# Fitting a minibinder to cytochrome c oxidase subunit 6

How does a small protein hold on to a surface where oily side chains lie among charged ones? Covering nonpolar groups is usually favorable, but taking water away from a charge has a cost unless a partner replaces it. That is the problem posed by the helices and loops of our target, fungal mitochondrial cytochrome c oxidase subunit 6.

Target sequence: MVVFASRNVSTYDPHSAARRAYSAQTEESYEDFNRRYTAAFESVDDLFELQRNLNNCFAYDMTPSVETVTAALHACRRVDDFATAVRVFEAVKEKTNAQQYGEYMAALKPVKEELSIPTKEELGL

Starting minibinder: QSPEEVWKEMVKASKKLEKAAKDGDEAAKEEIVAGLSPAGKLSLKLAPMPAAPNGNSFDYPAALASQ

A model of the two together, with the target as the first chain:
Amino acid sequence: MVVFASRNVSTYDPHSAARRAYSAQTEESYEDFNRRYTAAFESVDDLFELQRNLNNCFAYDMTPSVETVTAALHACRRVDDFATAVRVFEAVKEKTNAQQYGEYMAALKPVKEELSIPTKEELGL
Amino acid sequence: QSPEEVWKEMVKASKKLEKAAKDGDEAAKEEIVAGLSPAGKLSLKLAPMPAAPNGNSFDYPAALASQ
């Protein structure tokens, strides 16, 4: 049993990689969560794995950082799935309130312009 | 039609759709959609979001996880 594993860090517990949430005490730090998913998105080369990673990532209570979302958008461009790219913005919107969404979209503007990905609203849908 | 060709088609169409929406030009919107390839039309059929929604706080860069 990987009870709250505080054994090798100075005053607290490291986290575990188990994201399915049935581990009794393992919580991944926000930094480690984002590092792991950024790396995952940087490595996917097909739509199935991209969508699998998106589903897993956005199932957490944590909202992915701008860096993680940026990597996901680049992955959408690499597999050339436009619909999925638009849906990434919808997923961020779903996990944020209006103020937070505005802050996310402002920070994501460079990659959105680079990749020419619109929001659902911009498509008039 | 390759996935890359569909992506480029959709980028081009999205710029036209944004202009049509800004202009309130529903006829232009309908014409643009009608002119898309079958794959392009399918790309506009946005499926439900892939996330399990939760009332999460906005988190950057690291120090704070939320529930």
């Amino acid at each position: 049993m990987v009870v709250f594993a505080s054994r090798n860090v100075s005053t607290y517990d490291p986290h575990s990689a188990a994201r399915r949430a049935y581990s009794a005490q393992t919580e991944e730090s926000y930094e480690d969560f984002n590092r792991r998913y950024t790396a995952a998105f940087e490595s996917v080369d097909d739509l199935f794995e991209l969508q699998r990673n998106l589903n897993n990532c956005f199932a957490y209570d944590m909202t992915p950082s701008v860096e993680t979302v940026t990597a996901a958008l680049h992955a959408c461009r690499r597999v050339d799935d436009f619909a999925t790219a638009v849906r990434v913005f919808e997923a961020v919107k779903e996990k944020t309130n209006a103020q937070q969404y505005g802050e996310y979209m402002a920070a994501l503007k460079p990659v959105k312009e680079e990749l020419s990905i619109p929001t659902k609203e911009e498509l008039g849908l | 039609q390759s996935p890359e060709e569909v992506w480029k088609e959709m980028v081009k169409a999205s710029k036209k759709l944004e202009k049509a929406a800004k202009d309130g030009d529903e006829a232009a919107k309908e014409e643009i959609v009608a002119g898309l390839s079958p794959a392009g039309k399918l790309s506009l059929k946005l499926a439900p979001m892939p996330a399990a929604p939760n009332g999460n706080s906005f988190d950057y860069p690291a120090a704070l996880a939320s529930q």

All structures and outcomes here are computed predictions, untested by experiment. Each step alters the incumbent, meaning the best design so far, and changes carry forward only when they improve on it.

## Step 1: W7L

Q: W7, in the binder's first helix, lies against target C76, R77, D80, D81, F82, A85 and I117. How is binding affected by W7L?

A: Negatively, by a large predicted margin, so W7 stays. The variant has no reliable bound arrangement. Leucine is hydrophobic too, but probably cannot cover the area that the broad indole ring does.

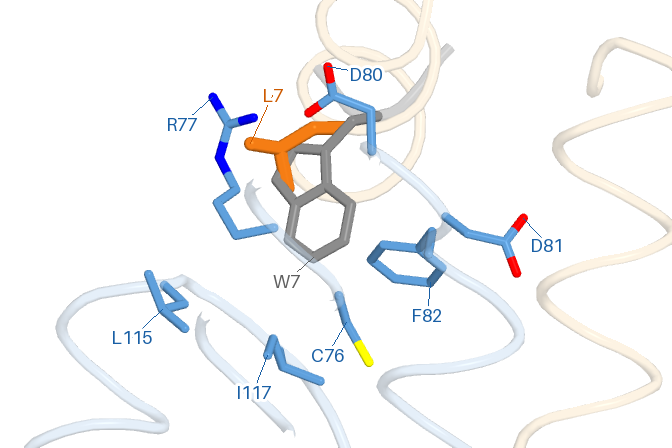
W7L near target R77, D80, F82 and I117, with the old side chain gray, the new one orange and target residues blue. Throughout, dashed lines are the polar contacts of just the one model drawn; only those that persist from model to model count as bonds in the text.

## Step 2: S14V/L64P

Q: Binder S14, in helix 1, touches target P118, while L64, in helix 4, has no steady partner. Suppose we might order S14V/L64P: does it bind better or worse than the incumbent?

A: Worse; predicted binding drops sharply. V14 reaches target F82 as well as P118, but the binder shifts and its V11 loses F82. Valine may crowd the site, or proline may disrupt helix 4; we cannot separate the two.

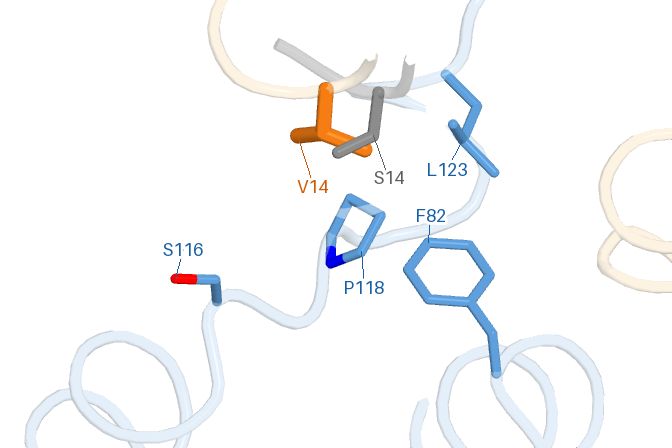
S14V beside target F82, S116, P118 and L123.

## Step 3: S14N/Y60L

Q: Binder S14 meets target P118, and binder Y60, in helix 4, meets target Y104. True or false: S14N/Y60L changes binding very little.

A: False; modelled binding deteriorates greatly, and no placement is convincing. A larger polar group at position 14 could be responsible, as could the loss of the aromatic ring.

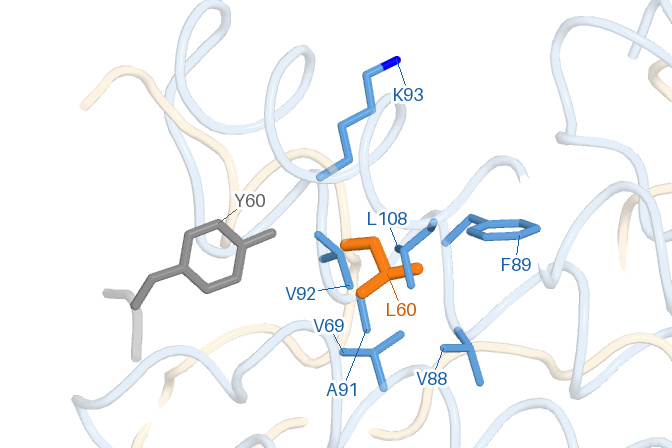
Y60L, overlaid on the earlier pose, with target V88, F89, V92 and K93.

## Step 4: S14F

Q: Now the binder's serine against target P118 is replaced alone. Briefly: S14F and binding?

A: It is predicted to impair it severely, and the starting design remains the incumbent. No dependable contacts emerge, but the likely reading is that this position lacks room for a ring.

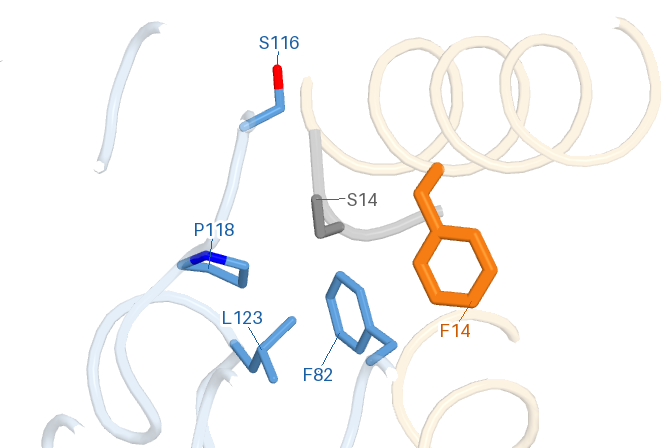
S14F, overlaid on the earlier pose, with target F82, S116, P118 and L123.

## Step 5: E4R

Q: Binder E4, early in helix 1, rests against target D80, another negative charge. How is binding affected by E4R?

A: Positively, in the prediction, and this becomes the incumbent. R4 forms a salt bridge with target D80 and also touches the positively charged R77. The binder shifts, bringing its L44 onto target L123 and its L46 onto target L125. Turning repulsion from D80 into attraction plausibly outweighs the nearness of R77.

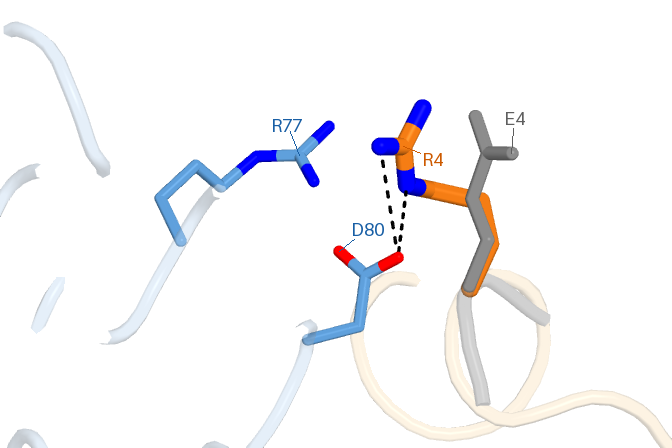
E4R with target R77 and D80.

## Step 6: R4Q/L64K

Q: Binder R4 pairs with target D80, and binder L64 now touches target V66 and Y104. If we order R4Q/L64K, should we expect better or worse binding?

A: Worse; computed binding drops, so neither change is kept. Q4 still touches D80 but has no salt bridge, and K64 finds no lasting partner in the shifted complex. Either the lost charge pair or the lost nonpolar contact could account for this.

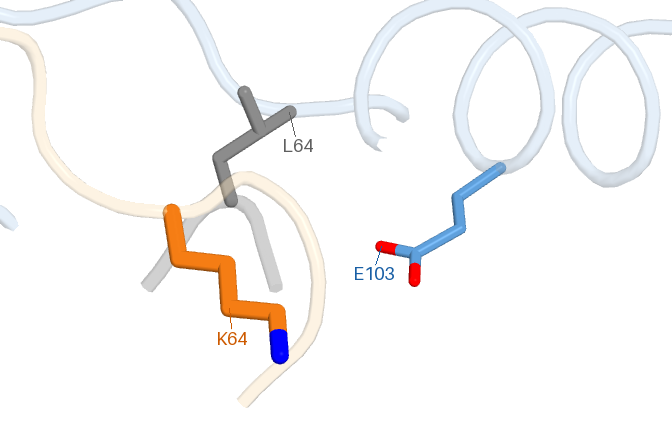
L64K near target E103.

## Step 7: L46M/Y60I

Q: Binder L46, in helix 3, contacts target A83, V86, K120 and L125, while binder Y60 now lies on target Q100. True or false: L46M/Y60I makes little difference to binding.

A: False; predicted binding improves, and both changes join R4 in the incumbent. Yet M46 only grazes target A83 and R87, and I60 hardly reaches target Q51. The benefit may come from a resettling that puts binder A47 on target A83 and V86, and binder P48 on target K120. Neither change can claim the credit alone.

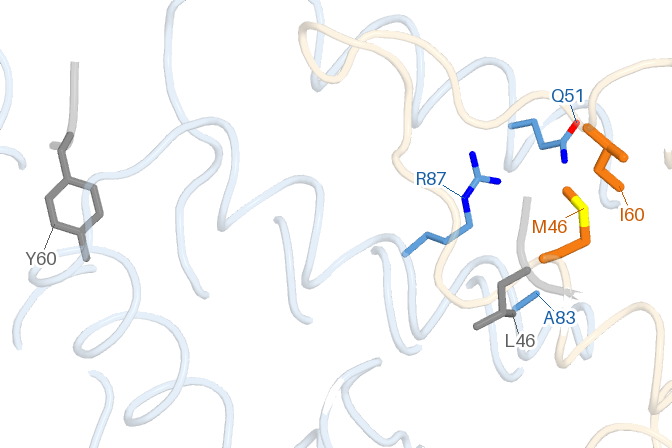
L46M/Y60I with target Q51, A83 and R87.

## Step 8: V11G

Q: Binder V11, a helical turn from W7, sits against target F82 and S116. V11G and binding?

A: It impairs modelled binding badly. G11 scarcely reaches either partner, and a new hydrogen bond from binder W7 to the backbone of target L115 does not compensate. Glycine probably leaves a gap and may also loosen the helix.

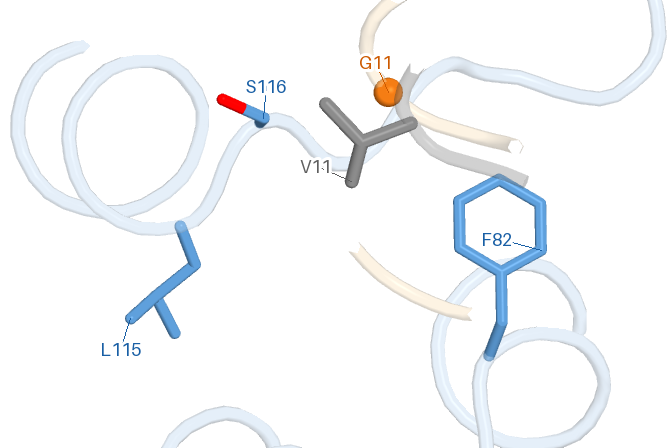
V11G beside target F82, L115 and S116.

## Step 9: S14K/S57D

Q: Binder S14 touches target P118, and the backbone of binder S57, in a loop, hydrogen-bonds to target R87. How does binding respond to S14K/S57D?

A: Very negatively, by prediction, with no trustworthy bound structure. Lysine's length fits the suspicion that position 14 is cramped, though the aspartate may contribute too.

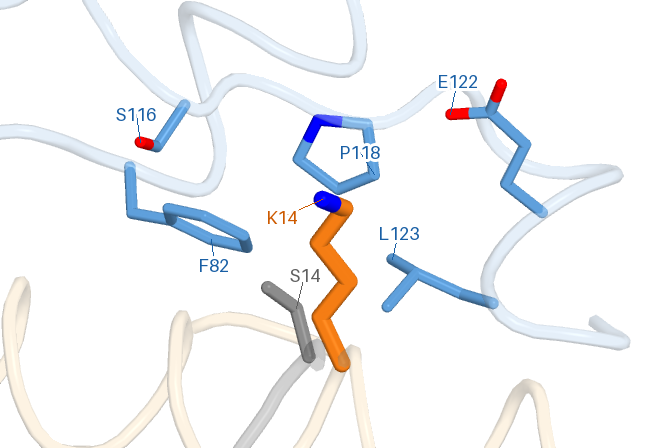
S14K among target F82, P118, E122 and L123.

## Step 10: W7A/F58Y

Q: Binder W7 covers the patch around target F82. The binder's loop residue F58 nestles among target L54, F58, R87, V88 and A91, its backbone hydrogen-bonding to target Q51, N55 and R87. Would ordering W7A/F58Y get us a better or worse binder?

A: Much worse; expected binding drops, and the binder cannot be placed with confidence. Given W7L, removing the indole could suffice, so the tyrosine's share cannot be read from this step.

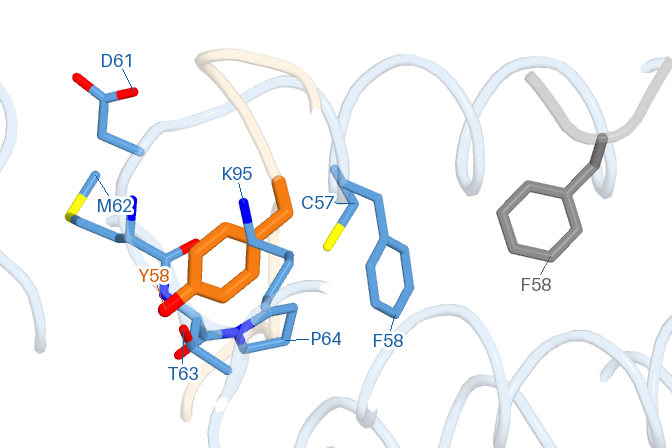
F58Y, overlaid on the earlier pose, with target F58, D61, M62 and K95.

## Step 11: A47G

Q: The methyl-bearing A47, in binder helix 3, sits against target A83 and V86. True or false: A47G leaves binding about the same.

A: False; computed binding deteriorates steeply. G47 merely brushes target R87, and as the binder moves, its L44 leaves target L123 and its P48 leaves target K120. The methyl group may seat the helix, stabilize it, or both.

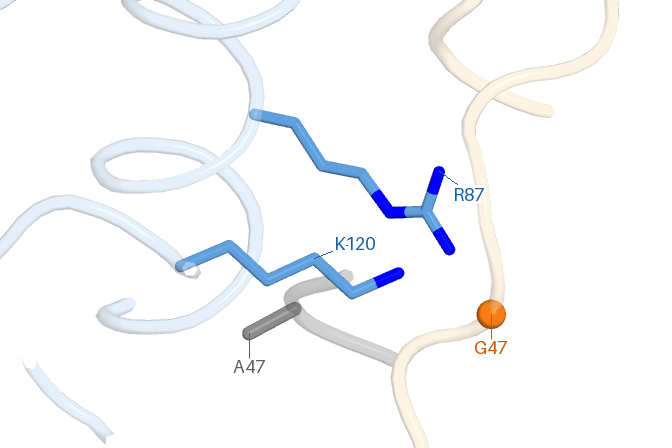
A47G with target R87 and K120.

## Step 12: A21G/F58I

Q: Binder A21, in helix 1, just reaches target G124, while binder F58 occupies the patch around target L54 and V88. Briefly: A21G/F58I and binding?

A: A large predicted impairment. G21 has no stable contact, I58 lands on target T63, Q100 and Y104, and helix 3 loses contacts. Branched isoleucine may be a poor substitute for a flat ring, but glycine could also weaken helix 1.

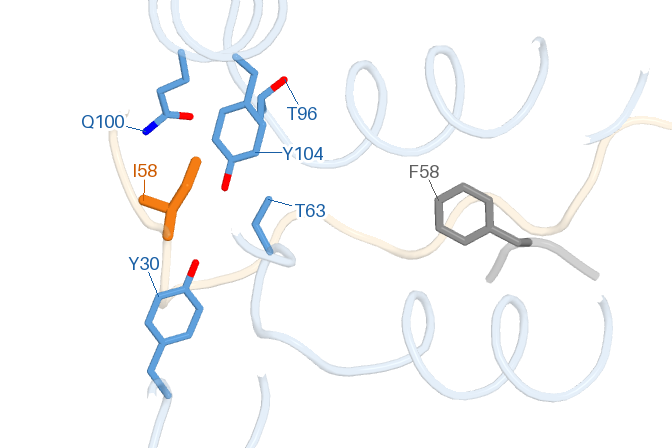
F58I with target T63, Q100 and Y104.

## Step 13: A47S

Q: Binder A47 still faces the nonpolar target pair A83 and V86. How is binding affected by A47S?

A: Negatively, and strongly so in the model. S47 makes only glancing contact with target R87, and the displaced binder loses the hydrogen bond from its M49 backbone to that arginine. A hydroxyl is probably costly to bury against nonpolar side chains.

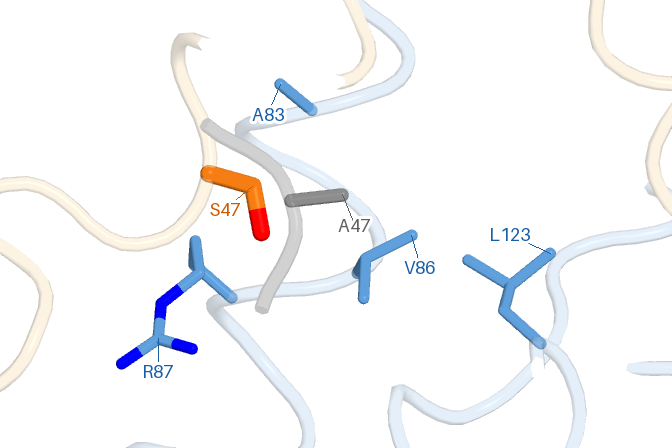
A47S near target A83, V86, R87 and L123.

## Step 14: F58Y

Q: Binder F58, whose neighbors include target L54, V88 and A91, gains a hydroxyl. Before ordering F58Y alone, should we expect better or worse binding?

A: Far worse; predicted binding falls. Y58 leaves the patch and only skims target Q100, while binder A47 loses target A83 and V86. Together with the isoleucine variant, this suggests a site suited to a flat, wholly nonpolar ring.

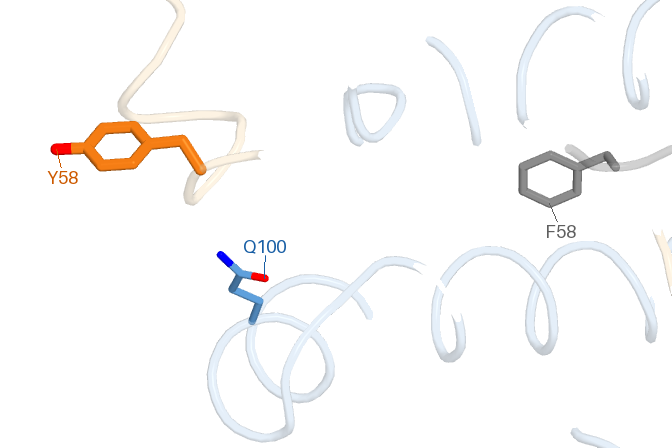
F58Y with target Q100.

## Step 15: A47E

Q: A charged side chain replaces the binder alanine that rests on target A83 and V86. True or false: A47E changes binding very little.

A: False; modelled binding deteriorates heavily, and the incumbent from step 7 stands. E47 hardly touches target R87 and forms no salt bridge, while binder M46 moves onto target V86. With glycine and serine also disfavored, the position appears to need a small nonpolar side chain.

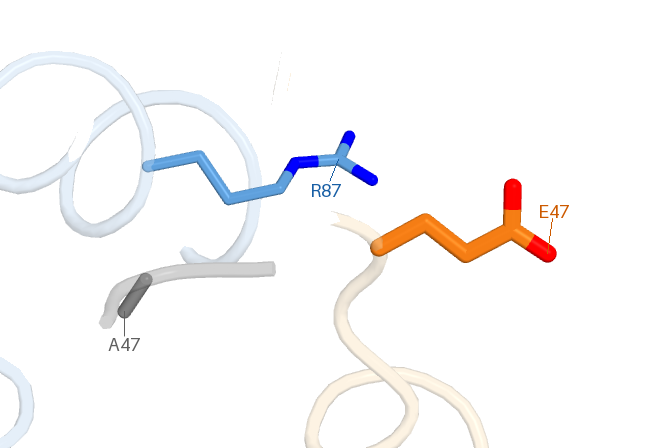
A47E with target R87.

## Step 16: P48V

Q: Binder P48, in helix 3, leans on target K120 and L125. Briefly: P48V and binding?

A: It improves predicted binding, and the change is kept. V48 still touches target K120 and now hydrogen-bonds to it through the backbone. Binder N56 gains hydrogen bonds to target N55, while the backbone of binder F58 loses those to target N55 and R87. Removing proline's ring may free the backbone to fit more closely.

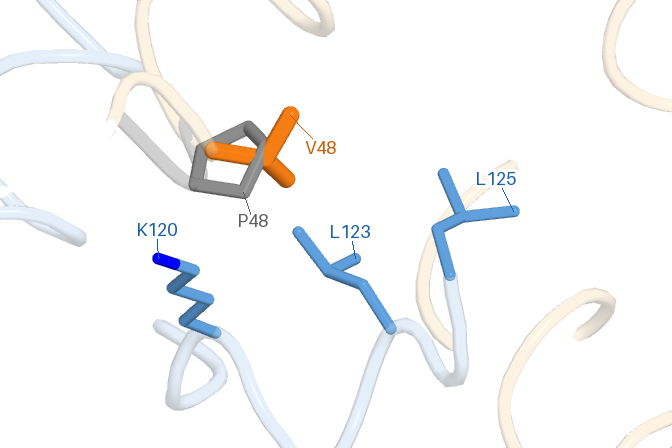
P48V beside target K120, L123 and L125.

## What the target asks of a binder

The best design overall carries E4R/L46M/P48V/Y60I. It is predicted to bind far better than the start, with a confidently modelled interface.

Final sequence: QSPREVWKEMVKASKKLEKAAKDGDEAAKEEIVAGLSPAGKLSLKMAVMPAAPNGNSFDIPAALASQ

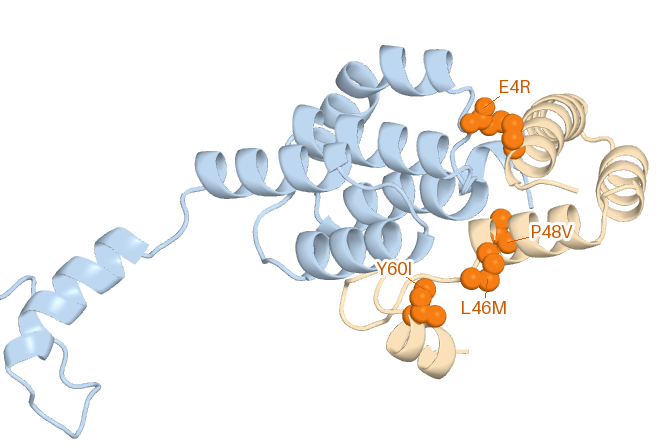
The final complex, target pale blue and binder pale orange, with the side chains changed by E4R/L46M/P48V/Y60I as orange spheres.

Along binder helix 1, the predictions favor a positive residue at position 4 facing target D80, the broad ring of W7 and the nonpolar V11 around target F82, and a small serine at 14 against target P118. Every larger residue tried at 14 accompanies a large predicted loss, although only phenylalanine is examined alone.

In binder helix 3 and the following loop, they favor alanine at 47 against target A83 and V86, valine over proline at 48 beside target K120, and phenylalanine at 58 among target L54, F58, V88 and A91. Binder M46 and I60 are supported only as a pair, and neither is a main contact.

The predictions argue against shrinking the binder's nonpolar anchors, crowding position 14, setting an acid against target D80, or adding polar groups at binder positions 47 and 58.